Reshaping a minibinder against a DUF86 domain-containing protein

How does a small protein cover an oily surface while satisfying the polar groups around it? This site on a DUF86 domain-containing protein from Pseudomonadota mixes methionines and aromatic rings with charged and hydrogen-bonding side chains, which need new partners if a binder displaces their water. All structures and binding effects described here come from computation, and none has been measured in a laboratory.

The target sequence: MTSLDELRLSDFLQHILDAIERCQRYTSGMDEARFCDDEKTQDAQDAVIRTFEIIGEASNNITKRFPDFAGEHPEIPWRMAIGMRNMLAHGYFTLNLSAIWTTIHRDLPSLHRNLRVLADLIDNQA

The starting binder, 71 residues with three helices: QPSGGGAFAELFEQAYNRLADLFERLARGIREGDEEEAEEALEIIEDILEDMDEEQREDFLRFLERRRARQ

A model of the two together, with the target as the first chain:
């Protein structure tokens, strides 16, 4: 992997990390009932959905441009992240907001930790 | 109880089920001669599948096969 490729990969990983951090900020100070209230929190809901699209888009770029890297790290849910972006990109589906809330607070912290480790490893190689 | 991916996996499966529902909507539209319903379902299906690569399409098709087998 060239130094330019390592910068591109590090950028994609950072996009995912930033998106997860945004999800956490957008839901900060809420509980699930507040997040799921369409009348009061639609801006936060839309912002979260946008971050899921960013995660999926960056994941898609990583799997296409760096397939060996993606294959070496099956602990990262590449397939699911990409699939979520594919489902969300056209606005045809409304998703269960409670399931989105649970994903943000149960699964995304672990994803962030795993991706931070990988990003740090790449940065140390550069 | 979360397993194999927790809430993210459940959310992803929910999205795949909605796409599978569109395929059933398309088939029903064709069977009943409802051309507008069939065309609407097909347009959405095509938009979503166009963003998928071959591996992703194969993954969804395996999901669709498993879902049909359970019915």
């Amino acid at each position: 992997m060239t130094s330019l490729d390592e910068l591109r990969l590090s950028d994609f990983l950072q996009h995912i990390l930033d998106a997860i951090e945004r999800c956490q900020r957008y839901t900060s100070g809420m509980d699930e009932a507040r997040f799921c209230d369409d009348e009061k929190t639609q801006d936060a809901q839309d912002a979260v959905i946008r971050t899921f699209e960013i995660i999926g888009e960056a994941s898609n770029n990583i799997t296409k441009r760096f397939p060996d890297f993606a294959g070496e790290h099956p602990e990262i849910p590449w397939r699911m992240a990409i699939g979520m972006r594919n489902m969300l990109a056209h606005g045809y589906f409304t998703l269960n907001l409670s399931a989105i809330w649970t994903t943000i607070h149960r699964d995304l912290p672990s994803l962030h930790r795993n991706l931070r480790v990988l990003a740090d490893l790449i940065d140390n190689q550069a | 109880q979360p397993s194999g991916g927790g809430a993210f996996a459940e959310l992803f499966e929910q999205a795949y089920n909605r796409l599978a529902d569109l395929f059933e909507r398309l088939a029903r539209g064709i069977r009943e001669g409802d051309e507008e319903e069939a065309e609407e379902a097909l347009e959405i299906i095509e938009d979503i599948l166009e963003d998928m690569d071959e591996e992703q399409r194969e993954d969804f098709l395996r999901f669709l096969e498993r879902r049909r087998a359970r019915q």

Each step modifies the baseline, the best design so far, and is compared with it. Substitutions always refer to the binder and are carried forward only if the variant ranks higher.

The first step is A15W/D47H. Ala15, in binder helix 1, rests against target Met87, while Asp47, in helix 2, hydrogen-bonds with target His90 and Tyr92. The pair ranks far lower, and no reliable bound arrangement emerges. Tryptophan may be too large for the space around alanine, or histidine may fail to reproduce the aspartate's bonds.

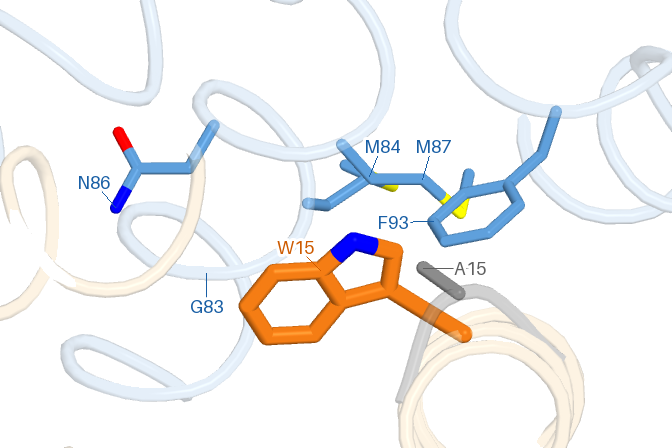
A15W near target Met84, Met87 and Phe93, with the old side chain gray, the new one orange and target residues blue. These views use one predicted model apiece and draw its polar contacts as dashes; the text follows the consensus of the predictions, so the two can differ.

Next comes A7R/D47N. Binder Ala7, in helix 1, lies against target Thr102 and Thr103 and makes backbone hydrogen bonds with Thr103 and Asp107; binder Asp47 engages the target's His90 and Tyr92. The calculation strongly disfavors this variant and cannot place it with confidence. A long arginine could crowd the close backbone approach, while asparagine keeps the aspartate's shape but gives up a possibly useful charge.

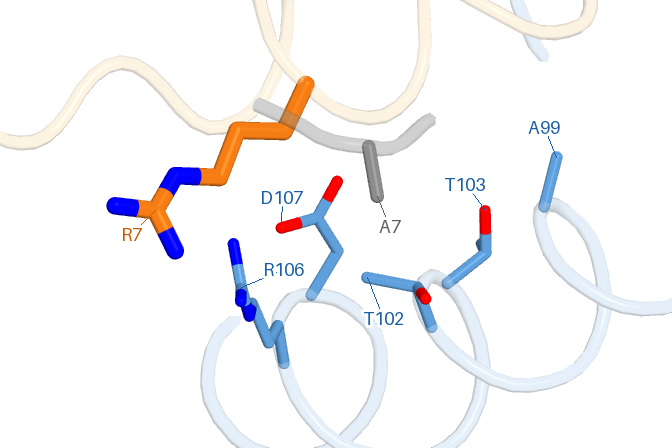
A7R, laid onto the earlier design's pose, beside target Thr102, Thr103 and Asp107.

In L11A/D51E, one side chain shrinks and another grows. Binder Leu11, in helix 1, nestles among target Phe52, Met84, Leu95, Ala99 and Ile100. Binder Asp51, in helix 2, forms a salt bridge with target Arg85 and a hydrogen bond with His90. The result ranks far lower, with no dependable pose. Alanine probably leaves a hydrophobic hollow unfilled, though the longer glutamate could also misplace its carboxylate.

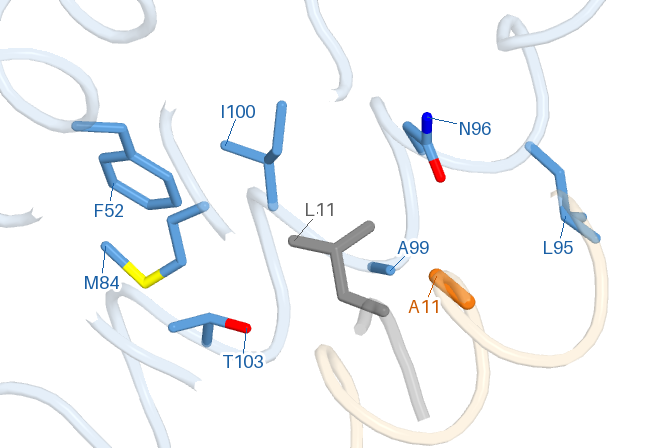
L11A among target Phe52, Met84, Leu95, Ala99 and Ile100.

A15M/R18W alters helix 1, where Ala15 touches target Met87, and binder Arg18 lies on target Phe93 while hydrogen-bonding to the backbone of Thr94. This pair is disfavored. Met15 reaches target Gly83, Met84, Met87 and Phe93, and Trp18 meets target Met87 and Tyr92. New hydrogen bonds appear elsewhere, but the arginine's is gone, and binder Leu11 loses target Phe52 and Leu95. The added bulk may lever the helix out of its seat.

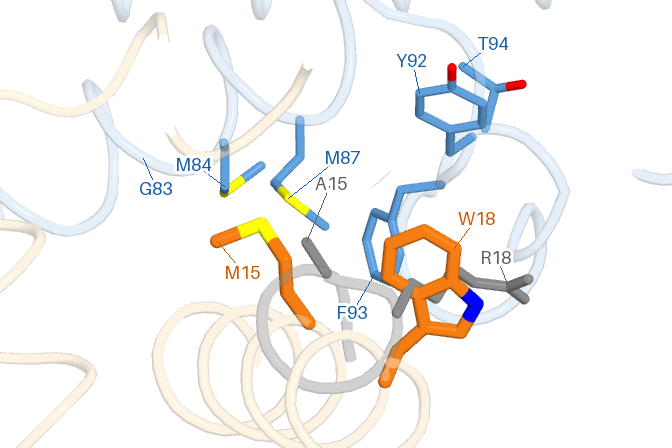
A15M/R18W with target Met84, Met87, Tyr92, Phe93 and Thr94.

G6L/A7S acts at the entrance to helix 1. Binder Gly6, in a loop, only grazes target Asp107, and binder Ala7 sits against target Thr102 and Thr103. The variant ranks lower. Leu6 gains no real contact, while Ser7 keeps the backbone hydrogen bond with target Asp107 but loses the one with Thr103. Binder Phe8 and Leu11 also lose touch with target Asp107 and Phe52, respectively, suggesting that this end of the helix loosens.

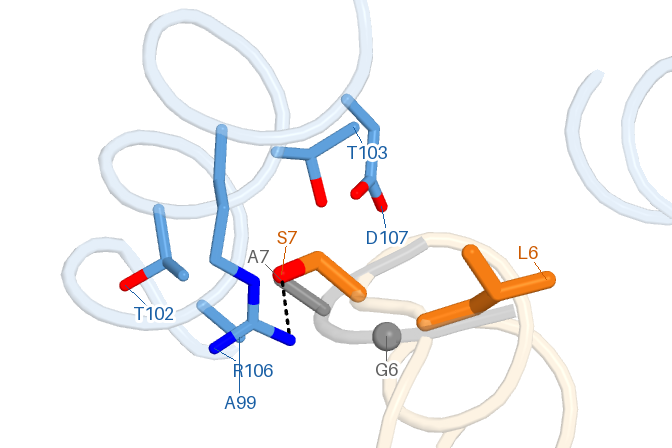
G6L/A7S near target Thr102, Thr103 and Asp107.

Y16F removes a single hydroxyl from Tyr16, a helix 1 residue that leans on target Met87. It is strongly disfavored by the calculation, and the binder's position becomes uncertain. The hydroxyl appears to matter, but the modelled contacts do not explain why.

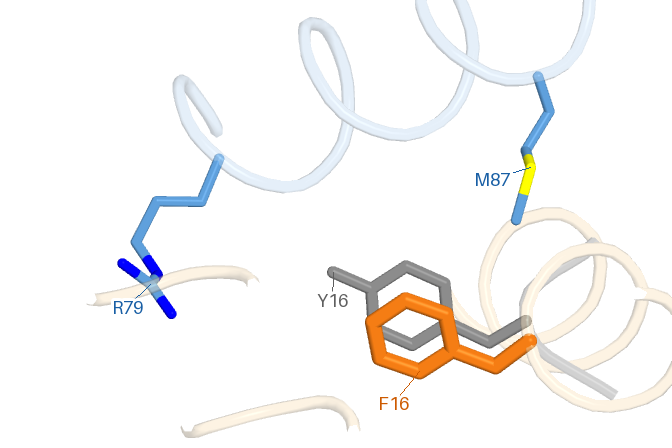
Y16F with target Arg79 and Met87.

E55D shortens Glu55, an acid in helix 3 with no persistent target contact. The ranking is essentially unchanged, so the starting design remains the baseline. Asp55 finds no steady partner either, which probably explains the indifference.

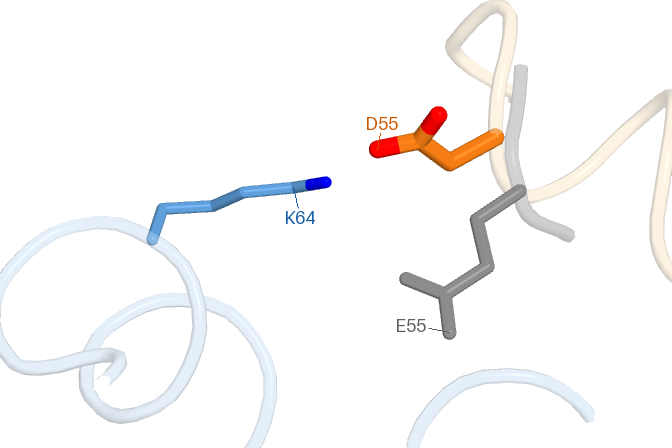
E55D shown with target Lys64.

The next step, I44M, replaces a helix 2 isoleucine that touches target Tyr92. This variant ranks higher and becomes the baseline. Met44 still meets that tyrosine; elsewhere, binder Leu19 gains contact with target Phe93, while binder Phe12 loses target Arg79. Unbranched, flexible methionine may fit the aromatic ring more comfortably and let neighboring side chains settle.

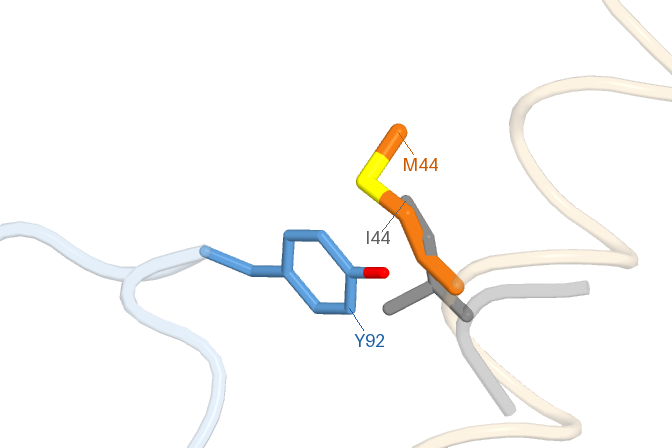
I44M beside target Tyr92.

With Met44 in place, D47P changes the helix 2 aspartate that both touches and hydrogen-bonds with target His90 and Tyr92. It ranks far lower, and no trustworthy complex is predicted. Losing the carboxylate is a plausible cause, shared with the histidine and asparagine variants. Proline also lacks a backbone amide hydrogen and may distort the helix.

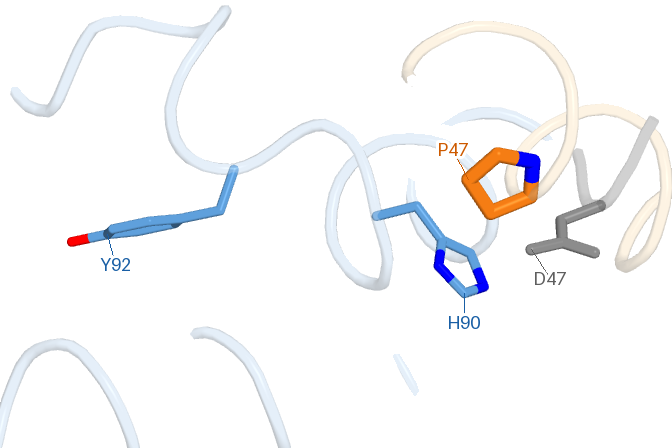
D47P beside target His90 and Tyr92.

D59N neutralizes Asp59, which forms a salt bridge from helix 3 to target Arg79. The calculation disfavors it by a wide margin. Asn59 hardly reaches the arginine, which now pairs with binder Glu55, and binder Leu19 loses target Phe93. Because the amide is nearly the same size as the acid, charge at this particular position seems to be what counts.

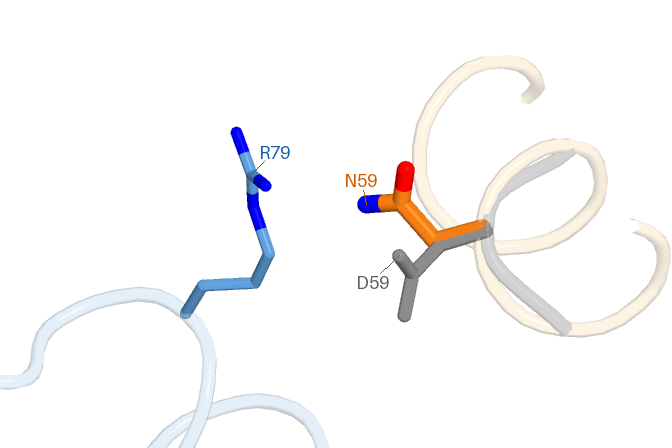
D59N with target Arg79.

M44F/Q56Y introduces aromatic rings on separate helices. Binder Met44 rests on target Tyr92, and Gln56, in helix 3, hydrogen-bonds to target Asn86. Together the substitutions rank far lower and leave the pose unresolved. Tyrosine may not fit the glutamine's polar niche, or rigid phenylalanine may sit badly where methionine could adapt.

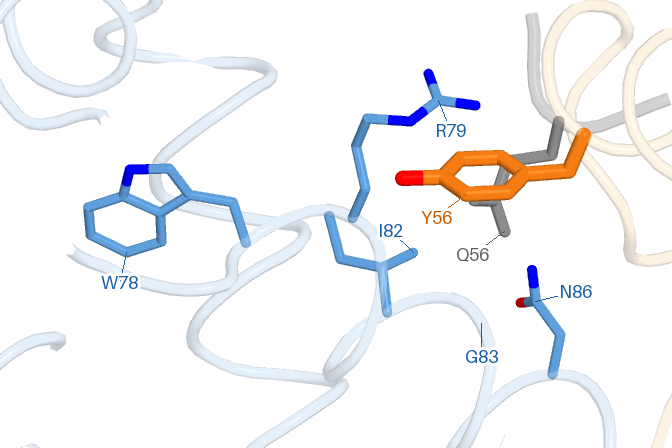
Q56Y near target Arg79, Ile82 and Asn86.

F8V/L19Q returns to helix 1. Binder Phe8 is surrounded by target Pro77, Met80, Ala81, Met84, Thr103 and Asp107, while binder Leu19 touches target Met87 and Phe93. The pair is heavily disfavored, with no convincing placement on the target. Both changes could erode hydrophobic packing: valine fills much less space than a ring, and glutamine brings an amide among oily neighbors.

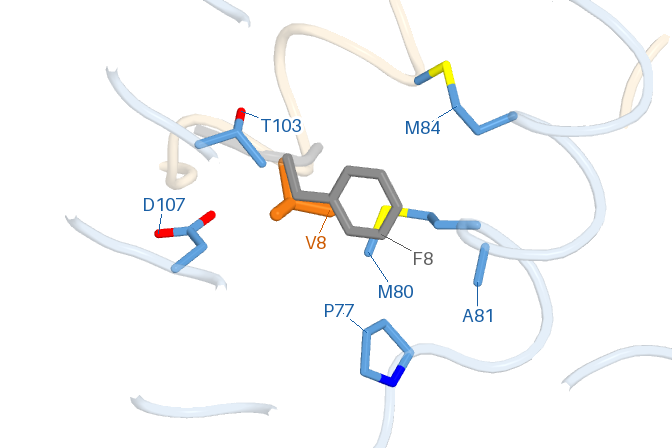
F8V, laid onto the earlier design's pose, among target Pro77, Met80, Met84 and Thr103.

In A9V/D47S, binder Ala9 of helix 1, which touches target Met80, grows, while binder Asp47, the partner of target His90 and Tyr92, shrinks. This design ranks far below the baseline, and its contacts cannot be read reliably. Serine may be unable to stand in for the carboxylate, consistent with the other replacements there, although crowding by valine cannot be excluded.

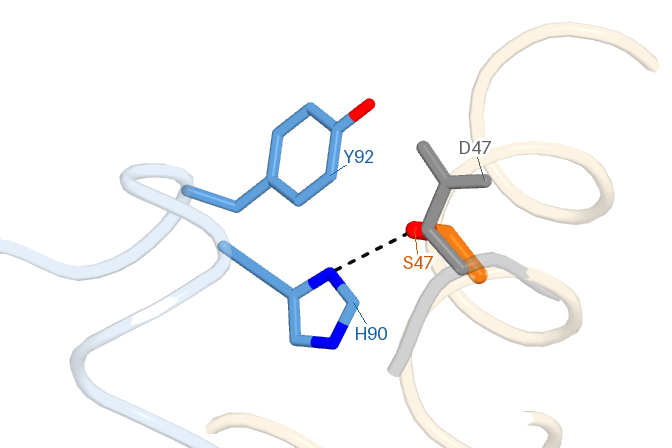
D47S beside target His90 and Tyr92.

L19K/D51E changes binder Leu19, which lies on target Met87 and Phe93, and binder Asp51, which in this baseline touches target Asn86 and hydrogen-bonds to His90. The calculation strongly disfavors the combination and settles on no clear pose. Burying a charged lysine is likely costly, but D51E also appeared in an earlier low-ranking pair, so either could be responsible.

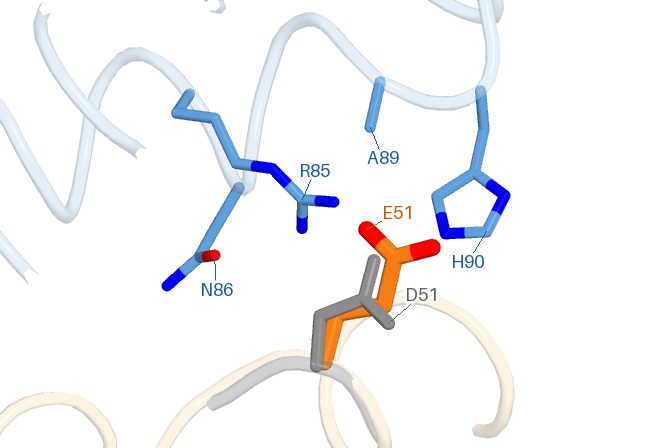
D51E, laid onto the earlier design's pose, near target Arg85, Asn86 and His90.

F8L/L11P replaces helix 1 residues that both meet target Met84, with Phe8 extending toward target Pro77 and Leu11 toward target Phe52 and Ile100. The variant ranks far lower. The binder adopts a different pose, in which neither new residue keeps hold of the target. Proline probably disrupts the helix, and leucine may underfill the space left by the ring.

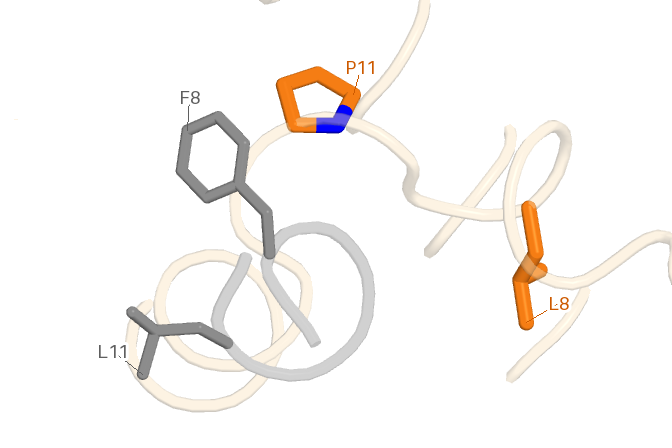
F8L/L11P, with the old binder laid onto the new pose and no target residue close enough to draw.

G6T/L19F changes binder Gly6, whose backbone now hydrogen-bonds to target Asp107, and binder Leu19, against target Met87 and Phe93. The pair is strongly favored by the calculation and becomes the baseline. Thr6 rests against target Asp107 in place of that bond, and Phe19 keeps the leucine's partners. Binder Phe8 gains a backbone hydrogen bond with target Thr103, binder Phe12 regains target Arg79, and binder Gln14 meets target Leu95, though binder Ile48 loses target Met87. A larger nonpolar ring may cover the methionine and phenylalanine better, and threonine may steady the loop, but their contributions cannot be separated.

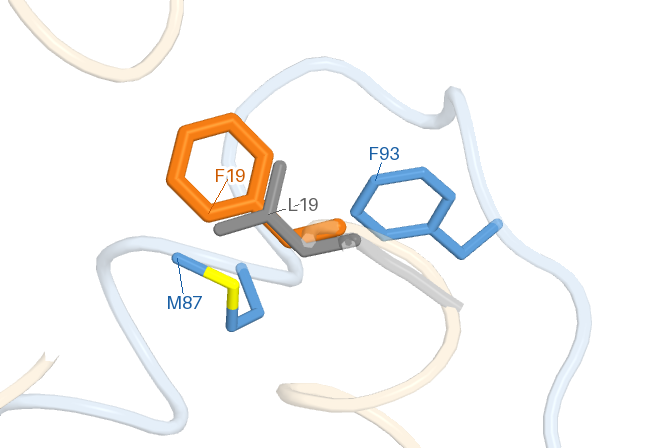
L19F with target Met87 and Phe93.

The best design overall carries G6T/L19F/I44M. It ranks far higher than the start, and its interface is predicted with confidence.

Its sequence: QPSGGTAFAELFEQAYNRFADLFERLARGIREGDEEEAEEALEMIEDILEDMDEEQREDFLRFLERRRARQ

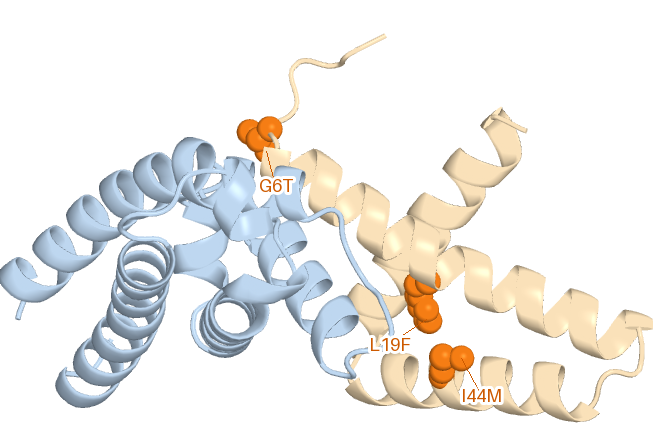
The whole final complex, with the target pale blue, the binder pale orange and the side chains of G6T/L19F/I44M as orange spheres.

For this target, the predictions favor a binder whose first helix presents a broad hydrophobic face. Binder Phe8 and Leu11 fill the spaces around target Met84, binder Phe12 covers target Met80, and binder Tyr16, hydroxyl included, lies on target Met87. Phenylalanine at binder position 19, against target Met87 and Phe93, is favored together with threonine at 6. Methionine at binder position 44, against target Tyr92, is favored on its own.

Around that core, the predictions favor keeping short acids: binder Asp47 for target His90 and Tyr92, and binder Asp59 for target Arg79. Paired substitutions suggest, less firmly, keeping the binder's Arg18, Asp51 and Gln56 as hydrogen-bonding partners and its alanines at 7, 9 and 15. The changes to avoid, on the same computed evidence, are proline within the contact helices, smaller side chains at 8 and 11, polar or charged ones at 19, and loss of the negative charge at 47 or 59.